# Designing a minibinder against a UspA domain-containing protein

The target is a UspA domain-containing protein from Betaproteobacteria.

Target sequence: MKILVAVDGSKFSLHAVKYAAKLVAGLQSGPHSITLICVHDDTGLNHAKSFVGKAAVADYLREVCEKELKPARKLLEAAGIRHDMVERTGHVAKEILDCAGKGKFDLVVLGSKGRGAIADLLIGSVAQRVLAAARQPVLLVK

Starting binder: SVSFDADVYGFDDLDEEEFRTDPKMQKIYNDPEMLSEFISYLKKRNPDVPEEEYDKYEKLFIYKVVKIQEARQ

In silico complex, binder last:
């Protein structure tokens, strides 16, 4: 089973990683793996790109992604779970959906909310968009 | 829980004196369009950050991306 888990550094995304690890640990023999995806939306940084160049902004966002992935990576390593990591820049839900389709993932796992959580929403906007368009089963972890 | 994380934005790398005196950092910092755009980005990505912290986050971002640009040259 190939599982895609979205990570954005929030407590919700880390909880989703923990739950996906628990699922994999409970599965019967066979090749199972977790792919962690971290997406940074850079559409609000156009002036920064103009001042310092697209490459410098991209490198900064890559460093942020690597730091956000670190707790999730350590958790999966400690659990002995086969995993890899994918870093994307762009529209968050769109990049998750594209990765899920092209990578032929069997399951997409998300936190119910992300880093930009609005307190009065039950389900965050990224989760809602992925649910609406994913062809795979989607697991939202509260 | 996830809180303000200066390591993610490079806060422990910030040299306040260098920031204050660097012409490129100051040019970007004093650009009203850059300020407005970055604050909107910050609110979207980190709604938990109090408004009184926005200036600190902007300085951290500017400092880090300028240092990356310089290192690439």
């Amino acid at each position: 089973m190939k599982i895609l888990v979205a990570v954005d550094g929030s407590k919700f995304s880390l909880h989703a990683v923990k739950y996906a690890a628990k699922l994999v640990a409970g599965l019967q023999s066979g090749p199972h793996s977790i792919t962690l995806i971290c997406v940074h939306d850079d559409t609000g940084l156009n002036h920064a790109k103009s001042f310092v160049g697209k490459a410098a902004v991209a490198d900064y966002l890559r460093e942020v992604c690597e730091k956000e992935l670190k707790p999730a990576r350590k958790l999966l390593e400690a659990a002995g779970i086969r995993h890899d990591m994918v870093e994307r820049t762009g529209h968050v839900a769109k990049e998750i959906l594209d990765c899920a389709g092209k990578g032929k993932f069997d399951l997409v796992v998300l936190g119910s909310k992300g880093r930009g959580a609005i307190a009065d929403l039950l389900i965050g906007s990224v989760a809602q968009r992925v649910l609406a368009a994913a062809r795979q089963p989607v697991l939202l972890v509260k | 829980s996830v809180s303000f994380d200066a390591d993610v934005y490079g806060f422990d790398d910030l040299d306040e004196e260098e920031f204050r005196t660097d012409p490129k950092m100051q040019k970007i910092y004093n650009d009203p369009e850059m300020l407005s755009e970055f604050i909107s980005y910050l609110k979207k990505r980190n709604p938990d950050v109090p408004e009184e912290e926005y200036d600190k986050y902007e300085k951290l971002f500017i400092y880090k991306v300028v240092k990356i640009q310089e290192a690439r040259q």

Every structure and change in binding described here comes from computation, with nothing measured in a laboratory.

## Y9A, K64R and Q69V

The starting binder is the first parent sequence, meaning the best design so far. How does it respond to Y9A in a loop, with K64R and Q69V in helix 4?

Prediction: Computed binding goes down sharply, and the variant cannot be placed reliably. In the parent, binder Tyr9 grazes target Tyr60, Lys64 forms a salt bridge with target Glu63, and Gln69 hydrogen-bonds to the backbone of target Val52. Valine cannot make that side-chain bond, but no one substitution can be blamed.

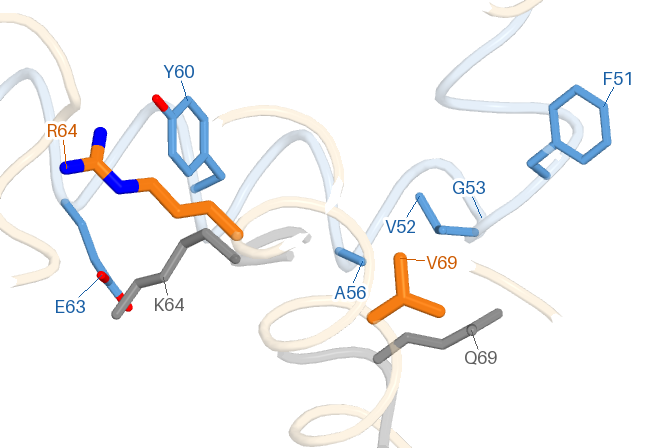
Q69V and K64R overlaid on the parent's pose near target Val52, Tyr60 and Glu63, with old side chains gray, new ones orange and target residues blue. Dashes in these pictures mark polar contacts in a single prediction; only those that persist from model to model count as bonds in the text.

## V8D, R45E and V65W

What follows from two new acids, V8D and R45E, and a bulky V65W?

Prediction: The variant is far inferior by the score, with no dependable pose. Binder Val8 originally rests on target Val64, and binder Val65 on target Val52 and Tyr60. Charge or excess bulk could upset these hydrophobic contacts, while R45E risks the hydrogen bond to target His40.

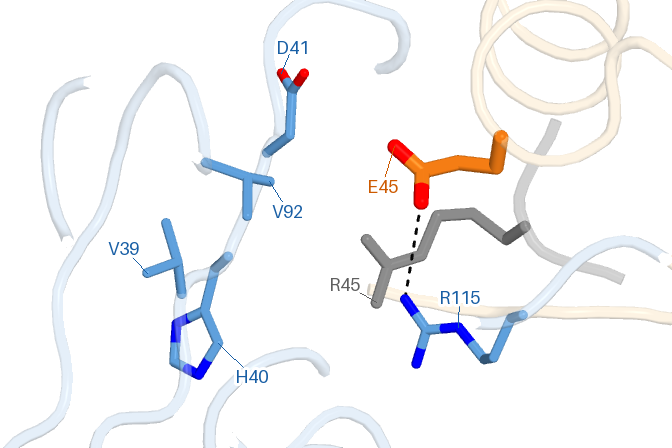
R45E with target His40, Asp41 and Arg115.

## Y41R

Suppose Y41R alone exchanges an aromatic ring in helix 3 for a positive charge?

Prediction: The modelled interaction gets much weaker, and the binding arrangement becomes uncertain. Binder Tyr41 lies against target Gly44 and Leu45. A broad ring probably covers this nonpolar spot better than flexible, charged arginine can.

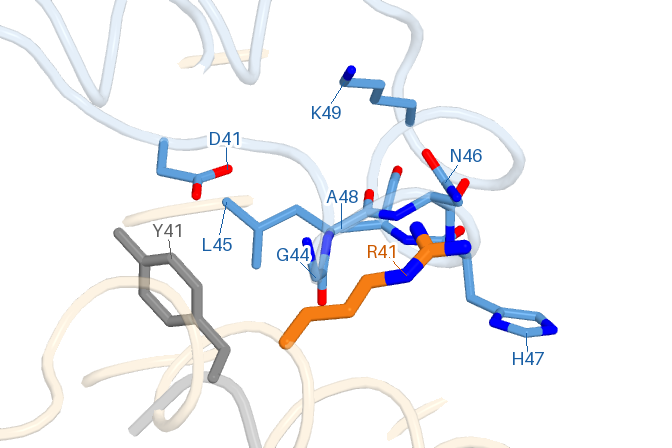
Y41R overlaid on the parent's pose near target Gly44 and Leu45.

## D7S, D31N and R72A

What if D7S, D31N and R72A each remove a charge?

Prediction: Computed binding falls steeply, leaving no trustworthy pose. In the parent, the backbone of binder Asp7 bonds to target Lys67, Asp31 touches target Phe51, and Arg72 pairs with target Asp59. Alanine cannot keep that salt bridge, though the other substitutions may also contribute.

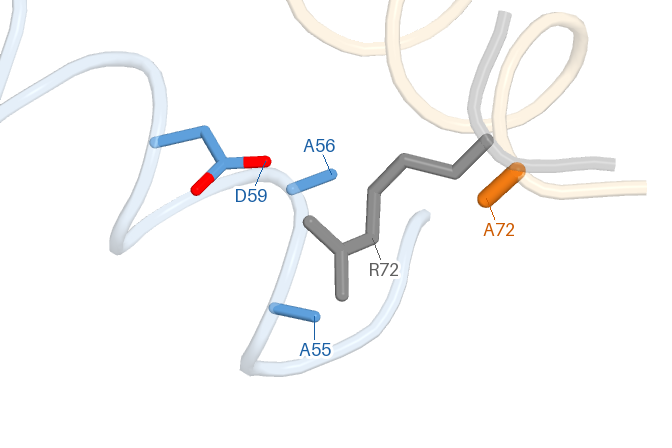
R72A overlaid on the parent's pose near target Ala55, Ala56 and Asp59.

## Y9F, L42F and P47N

How does the binder fare with L42F in helix 3 and the loop substitutions Y9F and P47N?

Prediction: This variant is superior by the score and becomes the parent sequence. Binder Asn47 keeps proline's contact with target Gly116 and adds a hydrogen bond to its backbone. Neither new phenylalanine touches the target consistently.

Elsewhere, binder Lys24 gains a bond to the backbone of target Phe51, while binder Asp7 and Val8 lose contacts. The asparagine may help, but so might changes within the binder's fold.

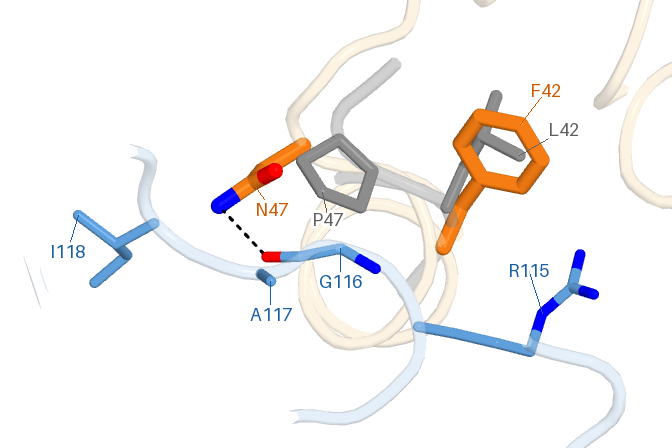
P47N and L42F with target Arg115, Gly116 and Ala117.

## M34I, N46Y and R72L

Can this parent accommodate M34I in helix 3, N46Y in a loop and R72L in helix 4?

Prediction: The modelled interaction weakens greatly, and no reliable placement emerges. Binder Met34 had nestled against target His47 and Ala48, where branched isoleucine may fit differently. The other substitutions remove binder Asn46, which bonds to target Arg115, and the charge that pairs with target Asp59.

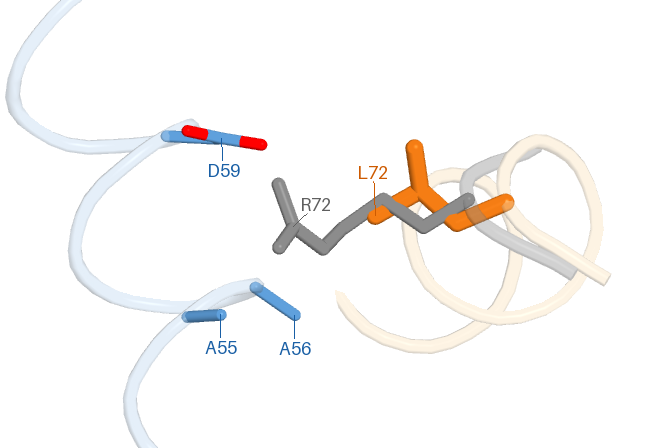
R72L overlaid on the parent's pose near target Ala55, Ala56 and Asp59.

## G10D

What happens when G10D gives a loop glycine an acidic side chain?

Prediction: Computed binding goes up, and G10D is carried forward. Binder Gly10 had no lasting contact, whereas Asp10 forms a salt bridge with target Lys67. Nearby, binder Asp5 engages target Ser10 and Lys11, and binder Ala6 bonds backbone to backbone with target Gly9.

Binder Asn46 and Asn47 lose their hydrogen bonds to the target. The gain may reflect both charge pairing and a less flexible loop.

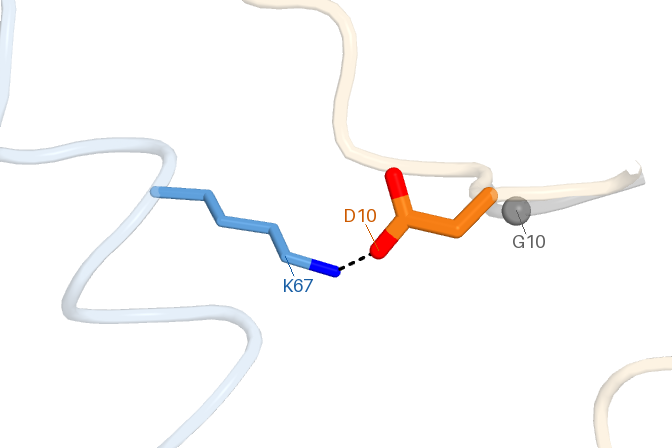
G10D with target Lys67.

## D10E, R45M and R72H

How do a longer acid, D10E, and two arginine replacements, R45M and R72H, compare?

Prediction: The variant is inferior by the score, so the parent stays. Binder Glu10 still pairs with target Lys67. Binder Met45 touches target His40 and Asp41 but lacks arginine's salt bridge to target Glu68 and hydrogen bonds to target Asp8 and His40. Binder His72 offers target Asp59 a hydrogen bond in place of a salt bridge. Lost charge pairing is a plausible cause.

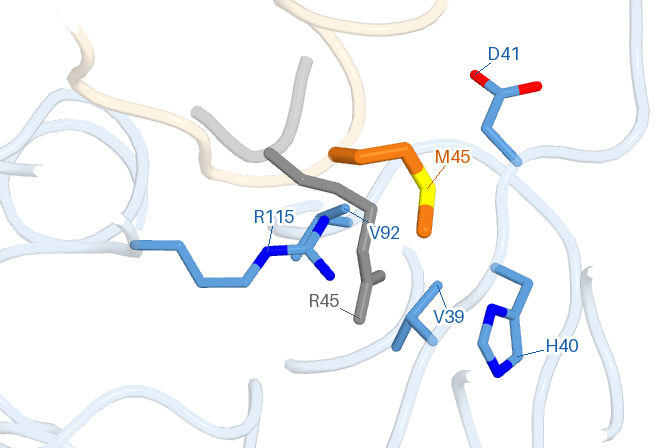
R45M near target His40, Asp41 and Arg115, with the parent overlaid on the variant's pose.

## E37K

What does a single charge reversal in helix 3, E37K, do?

Prediction: Computed binding drops a long way. Binder Glu37 sits against the target loop and helix from Gly44 to His47, hydrogen-bonding to the backbone of Asn46, His47 and Ala48 and to the His47 side chain. Lys37 holds none of these contacts.

Backbone NH groups at the start of a helix welcome a carboxylate, which accepts hydrogen bonds. Lysine's amine is a donor, which likely explains the loss.

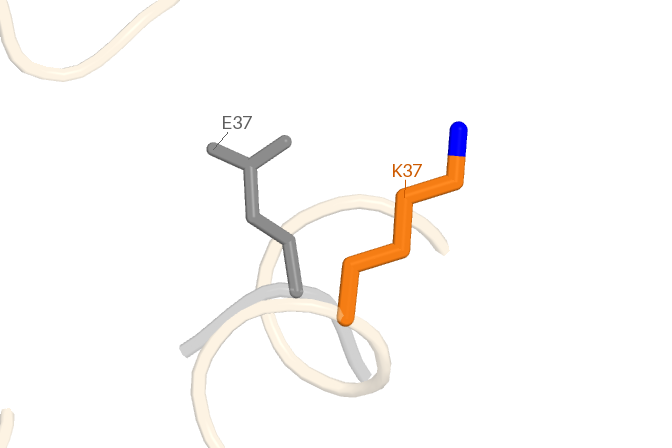
E37K, with the parent overlaid on the variant's pose and no target residues drawn.

## A6V, V65L and V66I

What comes of modestly enlarging hydrophobic side chains with A6V, V65L and V66I?

Prediction: The modelled interaction gets stronger, making this the new parent sequence. Binder Val6 retains alanine's backbone bonds to target Gly9 and Arg115 and also reaches target Pro71. Binder Leu65 adds target Val57 to its contacts with target Val52 and Tyr60. Binder position 66 only skims target Val52, before and after. Fuller packing at positions 6 and 65 is a reasonable explanation, though neither is tested alone.

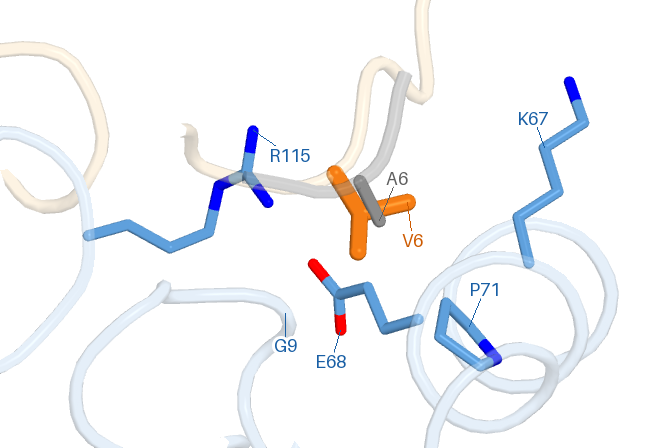
A6V with target Gly9, Pro71 and Arg115.

## Q69E

Does it matter if Q69E turns an amide in helix 4 into an acid?

Prediction: Computed binding is essentially unchanged, and the parent is kept. Binder Glu69 still leans on target Val52 but loses glutamine's hydrogen bond to its backbone. That bond appears dispensable, or is offset by binder Lys24 bonding to the backbone of target Phe51.

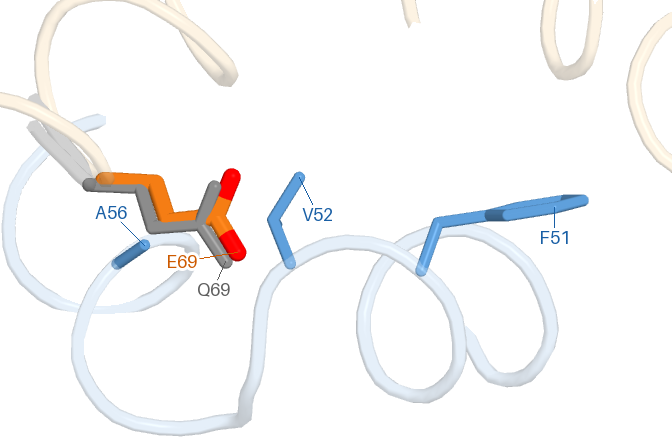
Q69E with target Phe51, Val52 and Ala56.

## I28L

What about moving a side-chain branch in helix 2 with I28L?

Prediction: The variant is level with the parent by the score and is not adopted. Either residue meets target Phe51. Binder Lys24 gains contact with that ring as binder Asp31 and Met34 lose it, suggesting that it tolerates different hydrophobic arrangements.

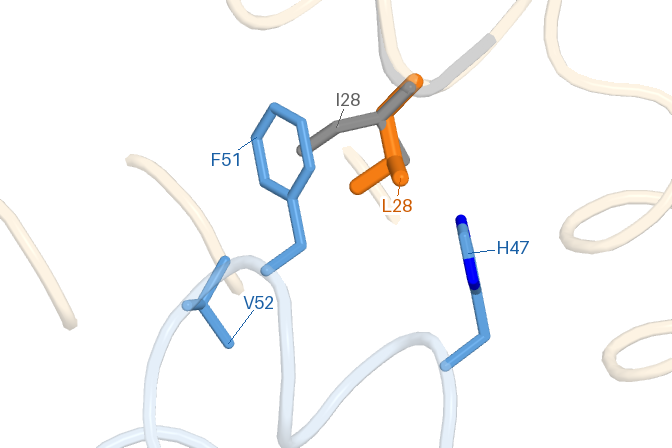
I28L with target His47, Phe51 and Val52.

## V6A, L65V and R72A

What if V6A and L65V restore the starting residues while R72A shortens a side chain in helix 4?

Prediction: Computed binding goes down. Binder Ala6 no longer reaches target Pro71, and Val65 falls short of target Val57. Binder Ala72 gives up arginine's packing on target Ala55 and Ala56 and its salt bridge to Asp59. Any of these losses could matter, although the complex still forms in the model without Arg72.

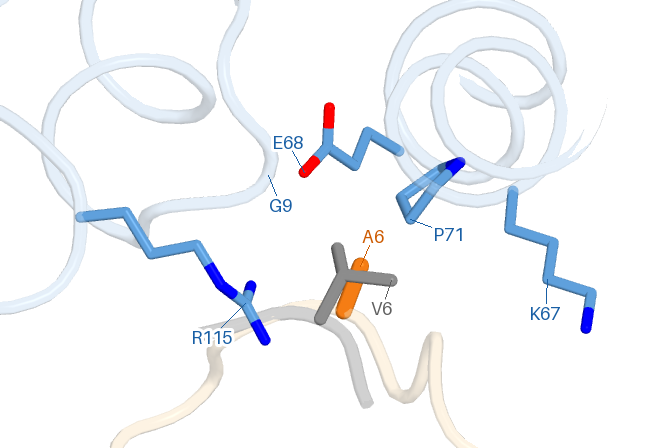
V6A with target Gly9, Pro71 and Arg115.

## V2P

How does a proline near the binder's N-terminus, V2P, affect things?

Prediction: The modelled interaction holds about steady, so the parent remains. Binder Val2 touches target Lys11 and Leu14 and bonds through its backbone to target His15, whereas Pro2 makes no persistent contact. Binder Phe4 picks up target Lys11, perhaps compensating. The tip of the chain seems to contribute little.

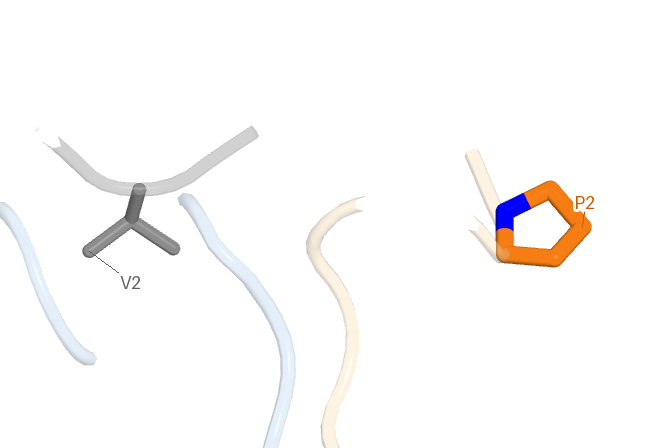
V2P, with the parent overlaid on the variant's pose and no target residues drawn.

## V2I, M34N and I66V

What results when the polar substitution M34N accompanies the conservative V2I and I66V?

Prediction: By the score, this variant is markedly inferior. Binder Met34 fits against target His47, Ala48 and Phe51, while shorter Asn34 only brushes His47 and Ala48. Binder Ile2 keeps just target Leu14, Val66 remains peripheral, and binder Val6 loses its backbone bond to target Gly9. Since position 2 tolerates proline, M34N is the likeliest cause, though it is not isolated.

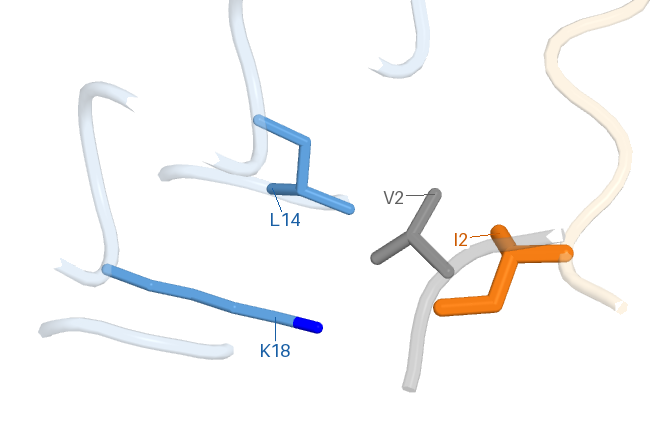
V2I near target Leu14 and Lys18, with the parent overlaid on the variant's pose.

## K64A, L65Y and R72Y

How does helix 4 respond to K64A, L65Y and R72Y together?

Prediction: The modelled interaction becomes far weaker, without a credible pose. Binder Lys64 and Arg72 had supplied salt bridges to target Glu63 and Asp59, which neither replacement can form. Tyrosine may also crowd the space binder Leu65 fills among target Val52, Val57 and Tyr60.

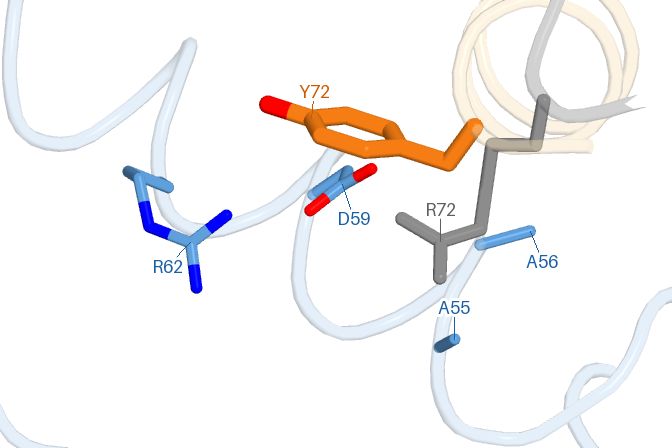
R72Y overlaid on the parent's pose near target Ala55, Asp59 and Arg62.

## D5N, E33F and E37M

What if D5N, E33F and E37M replace acids with neutral residues?

Prediction: Computed binding goes down heavily, and the binder's placement is unresolved. In the parent, binder Asp5 bonds to the backbone of target Lys11 and Gly116, and Glu33 bonds to target His47. Methionine cannot reproduce the hydrogen bonds of binder Glu37. That fits the E37K result, although the other substitutions may share responsibility.

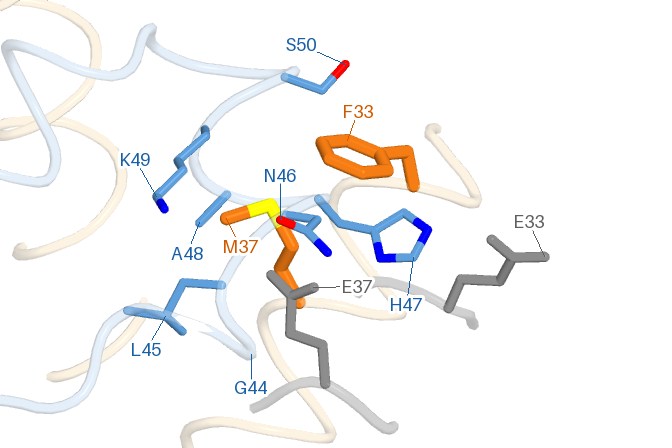
E37M and E33F overlaid on the parent's pose near target Asn46, His47 and Ala48.

## What this target wants from a binder

The best design carries A6V, Y9F, G10D, L42F, P47N, V65L and V66I. It is far superior to the start by the score, and its interface is predicted with confidence.

Final binder: SVSFDVDVFDFDDLDEEEFRTDPKMQKIYNDPEMLSEFISYFKKRNNDVPEEEYDKYEKLFIYKLIKIQEARQ

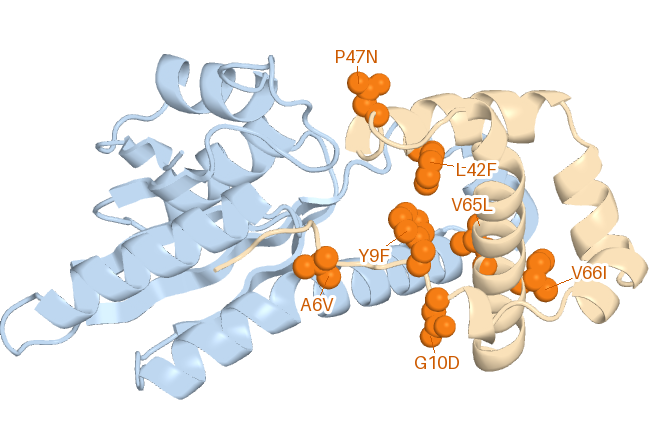
The final complex, with the target pale blue, the binder pale orange and side chains that differ from the start as orange spheres.

The predictions most clearly favor two residues in binder helix 3: acidic Glu37 to accept hydrogen bonds around target Asn46 to Ala48, and aromatic Tyr41 against target Leu45. A positive charge at either position sharply lowers computed binding.

On evidence from combined substitutions, they also favor flexible, hydrophobic Met34 beside target His47 and Phe51, and medium-sized Leu65 among target Val52, Val57 and Tyr60. Binder Phe61 and Ile68 extend the packing on target Tyr60 but are untested. Binder Arg45, Lys64 and Arg72 supply positive charges for target Glu68, Glu63 and Asp59, respectively.

In the binder's N-terminal loop, the predictions favor a small hydrophobic Val6 near target Pro71, with its backbone bonded to target Gly9. They also prefer aspartate to glycine at position 10, although its salt bridge is not among the final design's contacts. Binder positions 2, 28 and 69 tolerate the single substitutions tried.

The changes to avoid, as modelled, are replacing Glu37 or putting arginine at binder position 41 and, less certainly, a short polar residue at 34, a large aromatic at 65, or the loss of those positive charges.